The starting design was a 67-residue minibinder that laid its second and third helices against a helix and nearby loops of its target, an amino-acid N-acetyltransferase from Pseudomonadota.

Target sequence: MHLRSAVATDLAAIEALLKANELPTAGVAEHLSHFVVAVGPSGTIACGGVEYYAEFALMRSIVVARDARGRGLGDTIIAHLLAACRTRAVRSVALLTTTAEHYFAGQGFAPVARNEVPPPLLASSQFRGVCPASAITMLKVLMVDARPPRPTPS

Starting binder: MNEAEKTVELIKEFLRENGEETRLRQLEEMHREYKESGNDKDLEITAEVWKEEIFENLGMEEWLKRR

Folding the sequences together gives this model.
Amino acid sequence: MHLRSAVATDLAAIEALLKANELPTAGVAEHLSHFVVAVGPSGTIACGGVEYYAEFALMRSIVVARDARGRGLGDTIIAHLLAACRTRAVRSVALLTTTAEHYFAGQGFAPVARNEVPPPLLASSQFRGVCPASAITMLKVLMVDARPPRPTPS
Amino acid sequence: MNEAEKTVELIKEFLRENGEETRLRQLEEMHREYKESGNDKDLEITAEVWKEEIFENLGMEEWLKRR
């Protein structure tokens, strides 16, 4: 099983996989250079991607084909995308989920209210009505601000 | 030292020599987390991703030629 960066010719397969899993395709083409794919014998079996906005990132479109699930591909894609975010000095990563809150909590994401979403991320179509109103925003901090030392309680 | 650890250490050397303090701090944190958890898979993923991103995008390939 091989995970690689997406190229232009992967777009159709990524969109097909998303549609088959009832996930939005808006924004995929625009951010395709920050997507990854897993390719098996039958073609593209998993994908995921990131949208970058200043020091913040939105992780999105993580899907594993039904017959490829249970092999740790989701964990591998997430680890890859988080490592990529860190190469770009991203401070926090957000995602939107309706059904996988507990899974992403195990990955170090925590729910946040809409008014706690870093403002640059609000430029994403995912926050402008593409995702269902029932979606929960979750945030993972990758880097603490480089600010003057704070007083410690004593 | 395995190939992933060798790759991570080489990238740290590059980042250090080129003043990339924020990226260096991030990589050191990830490497420390791997050591504490024993998560060899995450170290391998980190090494692969960082090699790809840093090698071509920040001039590490050219830096290696000069060493």

On binder helix 3, Ile45, Val49, Trp50 and Glu53 followed the target helix from Thr76 to Thr87. On helix 2, Thr22, Arg23, Gln26 and Met30 covered the end of that helix and the loop residues Ala89, Val90 and Met143. All structures and outcomes here came from a prediction model, and none was confirmed by experiment.

## Candidate 1: Q26A

Binder Gln26 hydrogen-bonded to target Arg86 and the Val90 backbone, and lay against Met143. With alanine there, predicted binding was essentially unchanged, and the swap was not kept. Ala26 only grazed Arg86, so those hydrogen bonds apparently gave little net benefit.

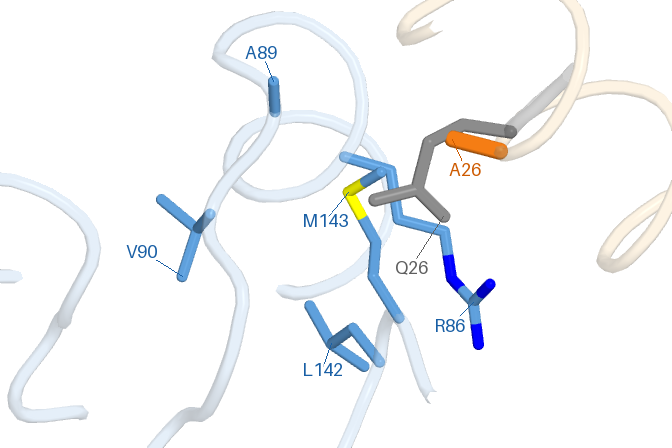
Q26A near target Arg86, Val90 and Met143, with the old side chain gray, the new one orange and target residues blue. Dashes in these pictures mark polar contacts in a single prediction; the discussion ignores those that don't recur across predictions.

## Candidate 2: R25V

Arg25, on binder helix 2, just brushed target Met143. Valine left the modelled interface about as it was, so the starting design stayed. Val25 found no lasting contact, as might be expected at a peripheral position.

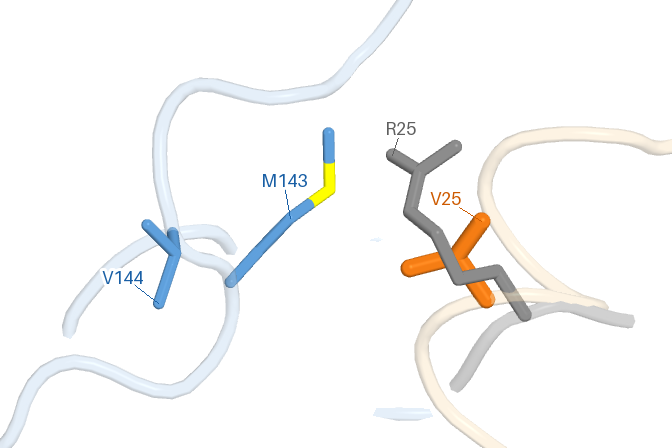
R25V beside target Met143 and Val144.

## Candidate 3: W50Q

Binder Trp50 rested against target Arg86 and Thr87 and hydrogen-bonded to the Ala83 backbone. The glutamine variant was predicted to bind worse. It could not be placed reliably, perhaps because an amide can donate a hydrogen bond but cannot replace the broad face of an indole.

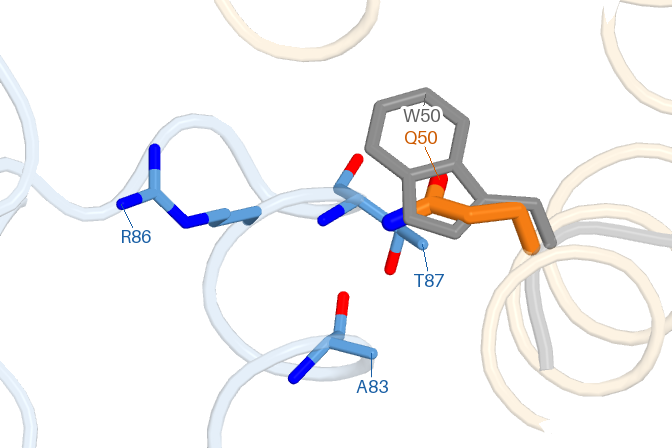
W50Q laid onto the earlier design's pose, with target Ala83, Arg86 and Thr87.

## Candidate 4: E52K/E53Y

On binder helix 3, Glu52 had no regular partner, while Glu53 leaned on target Thr87. The modelled interface improved with the pair of swaps, making this the best design so far. Tyr53 reached target Thr87 and Arg88, Lys52 grazed target Ser5, and binder Arg25 settled against target Met143. Removing acids near target arginines might have seemed costly, but added packing may have outweighed that. Neither swap was tested alone.

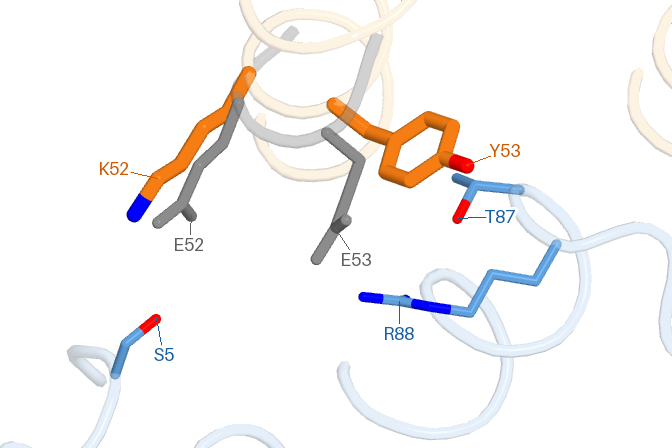
E52K/E53Y with target Ser5, Thr87 and Arg88.

## Candidate 5: Q26W

Tryptophan replaced binder Gln26, which sat among target Arg86, Val90 and Met143. By the model, this candidate was far less likely to bind. No dependable pose emerged, and since alanine had been tolerated, excess bulk seemed a likelier cause than lost hydrogen bonds.

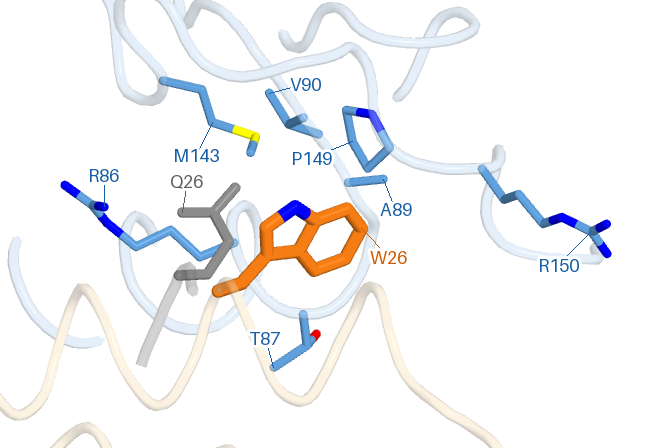
Q26W among target Arg86, Ala89, Val90 and Met143.

## Candidate 6: T22L/V49F

Binder Thr22 touched target Ala89, and Val49 nestled against target His80, Ala83 and Ala84. With both enlarged, the modelled interface deteriorated sharply. The binder's placement became uncertain. Phenylalanine may have been too large for the close approach to the target helix, though the leucine could have contributed.

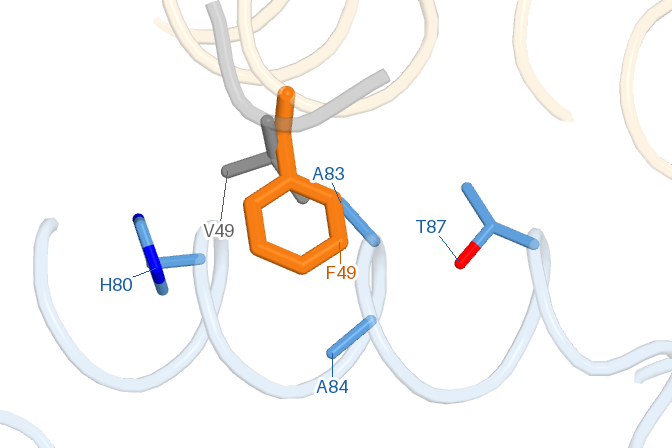
V49F against target His80, Ala83, Ala84 and Thr87.

## Candidate 7: I45T

Ile45, on binder helix 3, covered target Thr76, Ala79 and His80. Predicted binding was worse with threonine. The model gave no clear docking, and the smaller, more polar side chain probably covered this patch less well.

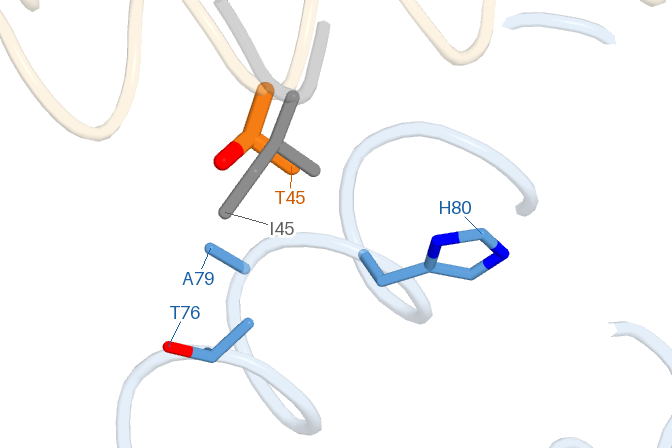
I45T facing target Thr76, Ala79 and His80.

## Candidate 8: Y53V

Binder Tyr53 lay across target Thr87 and Arg88. The valine variant was about as likely to bind, by the model, and tyrosine was retained. Val53 touched only Thr87, suggesting that neither the ring nor the reach to Arg88 was essential.

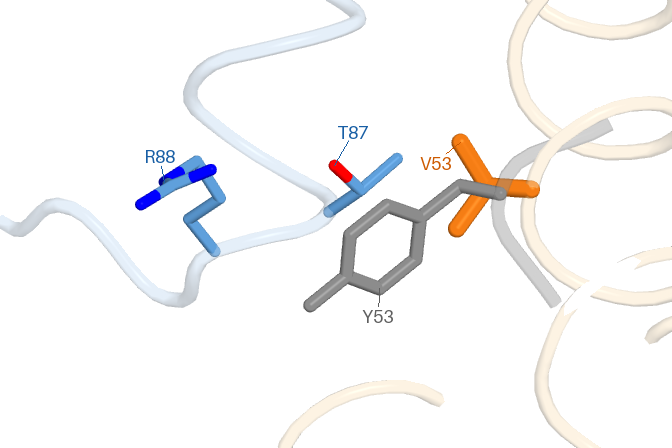
Y53V beside target Thr87 and Arg88.

## Candidate 9: E33W

In the best design so far, Glu33 on helix 2 formed a salt bridge with target Arg86. With tryptophan there, the design was predicted to bind much worse. Its pose was unresolved, and the lost charge pairing, the added bulk or both could have been responsible.

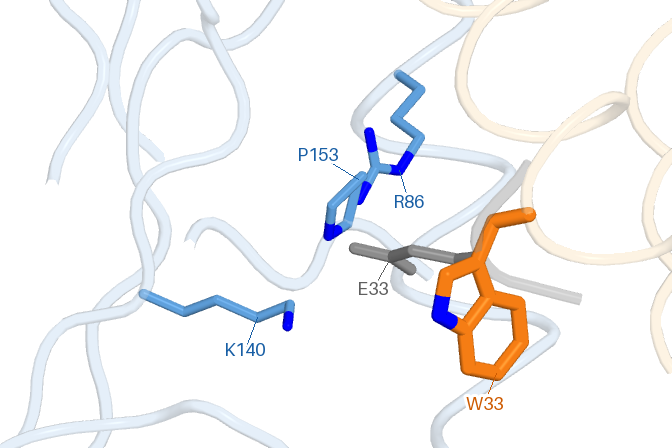
E33W with target Arg86, Lys140 and Pro153.

## Candidate 10: Y53H

This swap put a smaller ring where binder Tyr53 met target Thr87 and Arg88. The modelled interface deteriorated. His53 still touched both residues, although binder Arg25 lost its contact with target Met143. The local contacts did not explain the result, but given valine's tolerance, histidine may have offered too little nonpolar surface.

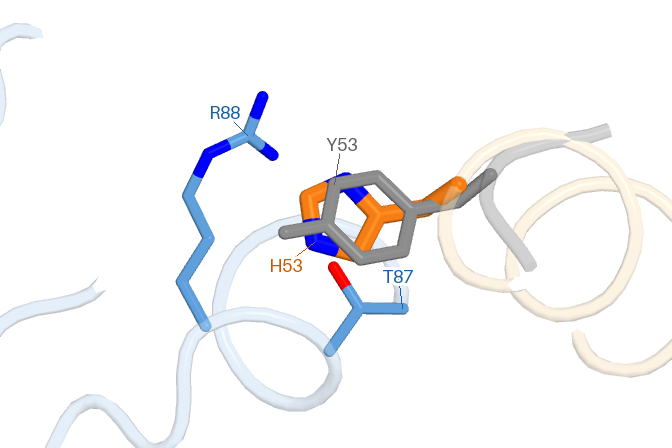
Y53H next to target Thr87 and Arg88.

## Candidate 11: R23A

Binder Arg23 hydrogen-bonded to the backbone of target Thr87. Cutting it back to alanine made binding far less likely, by the model. No trustworthy pose remained. Thr87 lay near the C-terminal end of the target helix, where exposed carbonyls plausibly favored a positively charged donor.

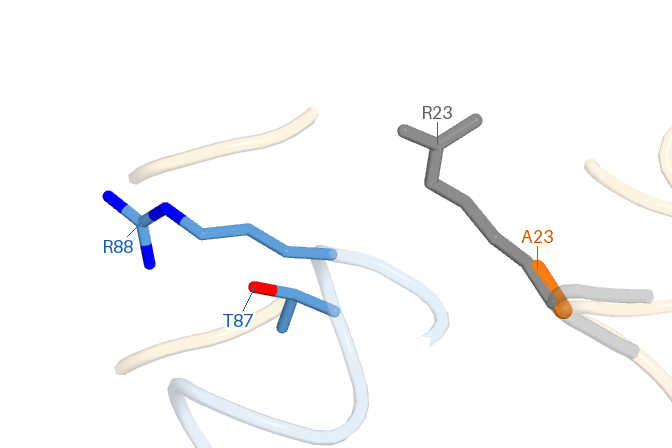
R23A superimposed on the earlier design's pose, near target Thr87 and Arg88.

## Candidate 12: T46V/V49T

On binder helix 3, Thr46 skimmed target Ala83, while Val49 fitted against target His80, Ala83 and Ala84. Exchanging the two residues made predicted binding much worse. The model could not settle on a placement. Threonine is close to valine in shape, so burying a hydroxyl at position 49 was a plausible cost, but the effects of the swaps were not separated.

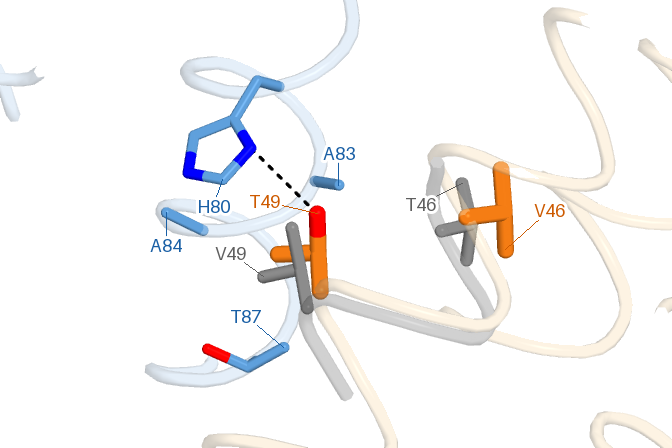
T46V/V49T opposite target His80, Ala83 and Ala84.

## Candidate 13: Q26W/W50D

Binder Gln26 and Trp50 both contacted target Arg86, the former also reaching Val90 and Met143, the latter Ala83 and Thr87. The modelled interface deteriorated severely when both were replaced. The docking was unreliable, as with Q26W alone, so any further cost of the aspartate could not be judged.

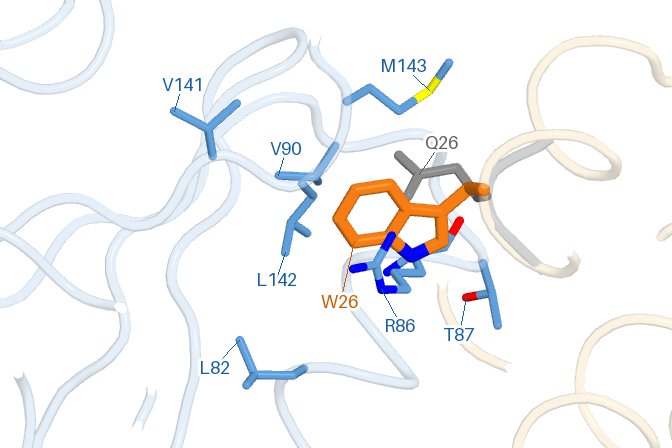
Q26W laid onto the earlier design's pose, among target Arg86, Val90 and Met143.

## Candidate 14: W50N

Asparagine took the place of binder Trp50 over target Ala83, Arg86 and Thr87. This candidate was predicted to bind far worse. Like the glutamine variant, it lacked a well-defined pose, again pointing to a need for a large packing surface.

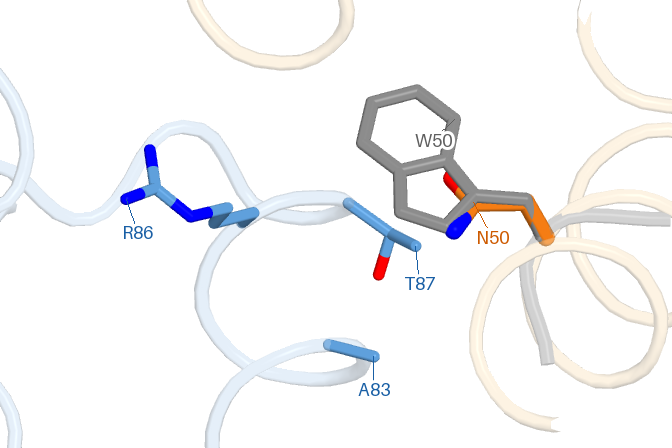
W50N overlaid on the earlier design's pose, with target Ala83, Arg86 and Thr87.

## Candidate 15: T22E/I54L

Binder Thr22 rested on target Ala89, whereas Ile54 on helix 3 had no consistent target contact. The double swap was more likely to bind, by the model, and became the best design so far. Glu22 formed a salt bridge with target Arg147, and binder Lys41 gained a hydrogen bond to target Thr76. The charge pair may have helped, although Leu54, still without a target partner, could have acted through the binder's own packing.

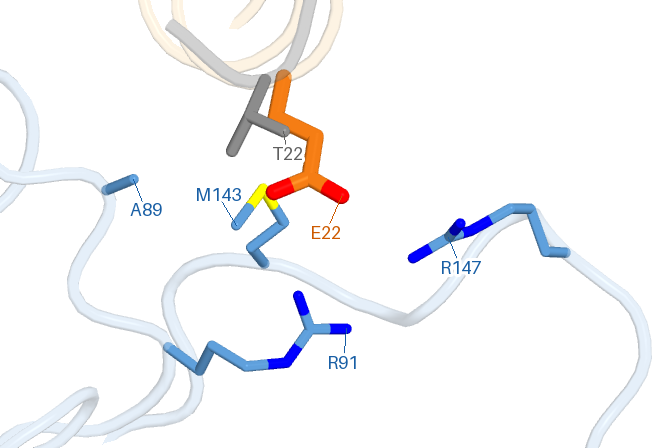
T22E with target Ala89, Arg91, Met143 and Arg147.

## Candidate 16: E29Q

Glu29, on binder helix 2, made no persistent contact with the target. Changing its acid to an amide improved the modelled interface, and the swap was carried forward. Gln29 hydrogen-bonded to the backbone of target Leu142, while the bond from binder Lys41 to target Thr76 disappeared. Unlike glutamate, glutamine can donate to a backbone carbonyl, which may explain the gain.

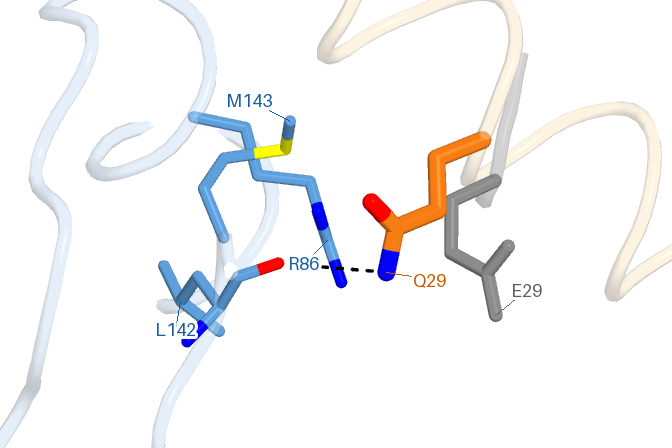
E29Q near target Arg86, Leu142 and Met143.

## Candidate 17: M30A

Met30, on binder helix 2, pressed against target Arg86. With alanine, the design was predicted to bind far better, and the swap was kept. Ala30 still touched Arg86, so no new partner accounted for the gain. Perhaps methionine had crowded the arginine, and a methyl group let it fit more comfortably.

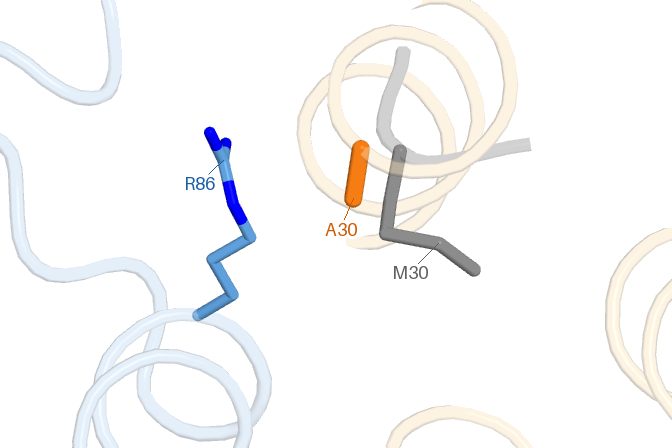
M30A beside target Arg86.

## The best design overall

Candidate 17 combined T22E/E29Q/M30A/E52K/E53Y/I54L and was predicted to bind far better than the start, with a confidently modelled interface.

Final binder: MNEAEKTVELIKEFLRENGEEERLRQLEQAHREYKESGNDKDLEITAEVWKKYLFENLGMEEWLKRR

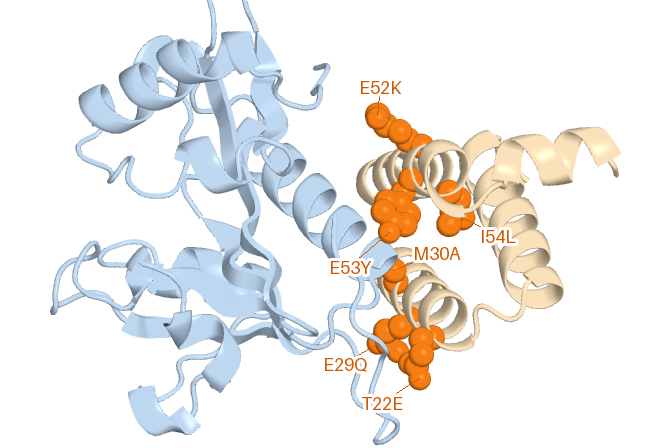
The whole final complex, with the target pale blue, the binder pale orange and side chains that differ from the start as orange spheres.

Some earlier contacts did not persist. Binder Glu22 now lay against target Ala89 without its salt bridge, and the hydrogen bonds from Gln29 and Trp50 to the target backbone were no longer evident, so explanations resting on them remained tentative.

## What this target wanted from a binder

Along binder helix 3, the predictions favored a largely nonpolar strip: isoleucine at 45 against target Thr76, Ala79 and His80, compact valine at 49 against His80, Ala83 and Ala84, and tryptophan at 50 over Arg86 and Thr87. At binder position 53, tyrosine and valine served about equally, and histidine less well.

Along helix 2, they favored Arg23 reaching the backbone of target Thr87, with acidic Glu33 and small Ala30 around target Arg86. Neutral glutamine was preferred to glutamate at 29, and position 26 accepted glutamine or alanine. Binder Glu22, Lys52 and Leu54 were supported only as parts of paired swaps.

The predictions argued against smaller polar residues at binder positions 45 and 50, tryptophan at 26 or 33, and trimming Arg23. Bulky or polar replacements for Val49 also looked unfavorable, though each was tested only alongside another swap.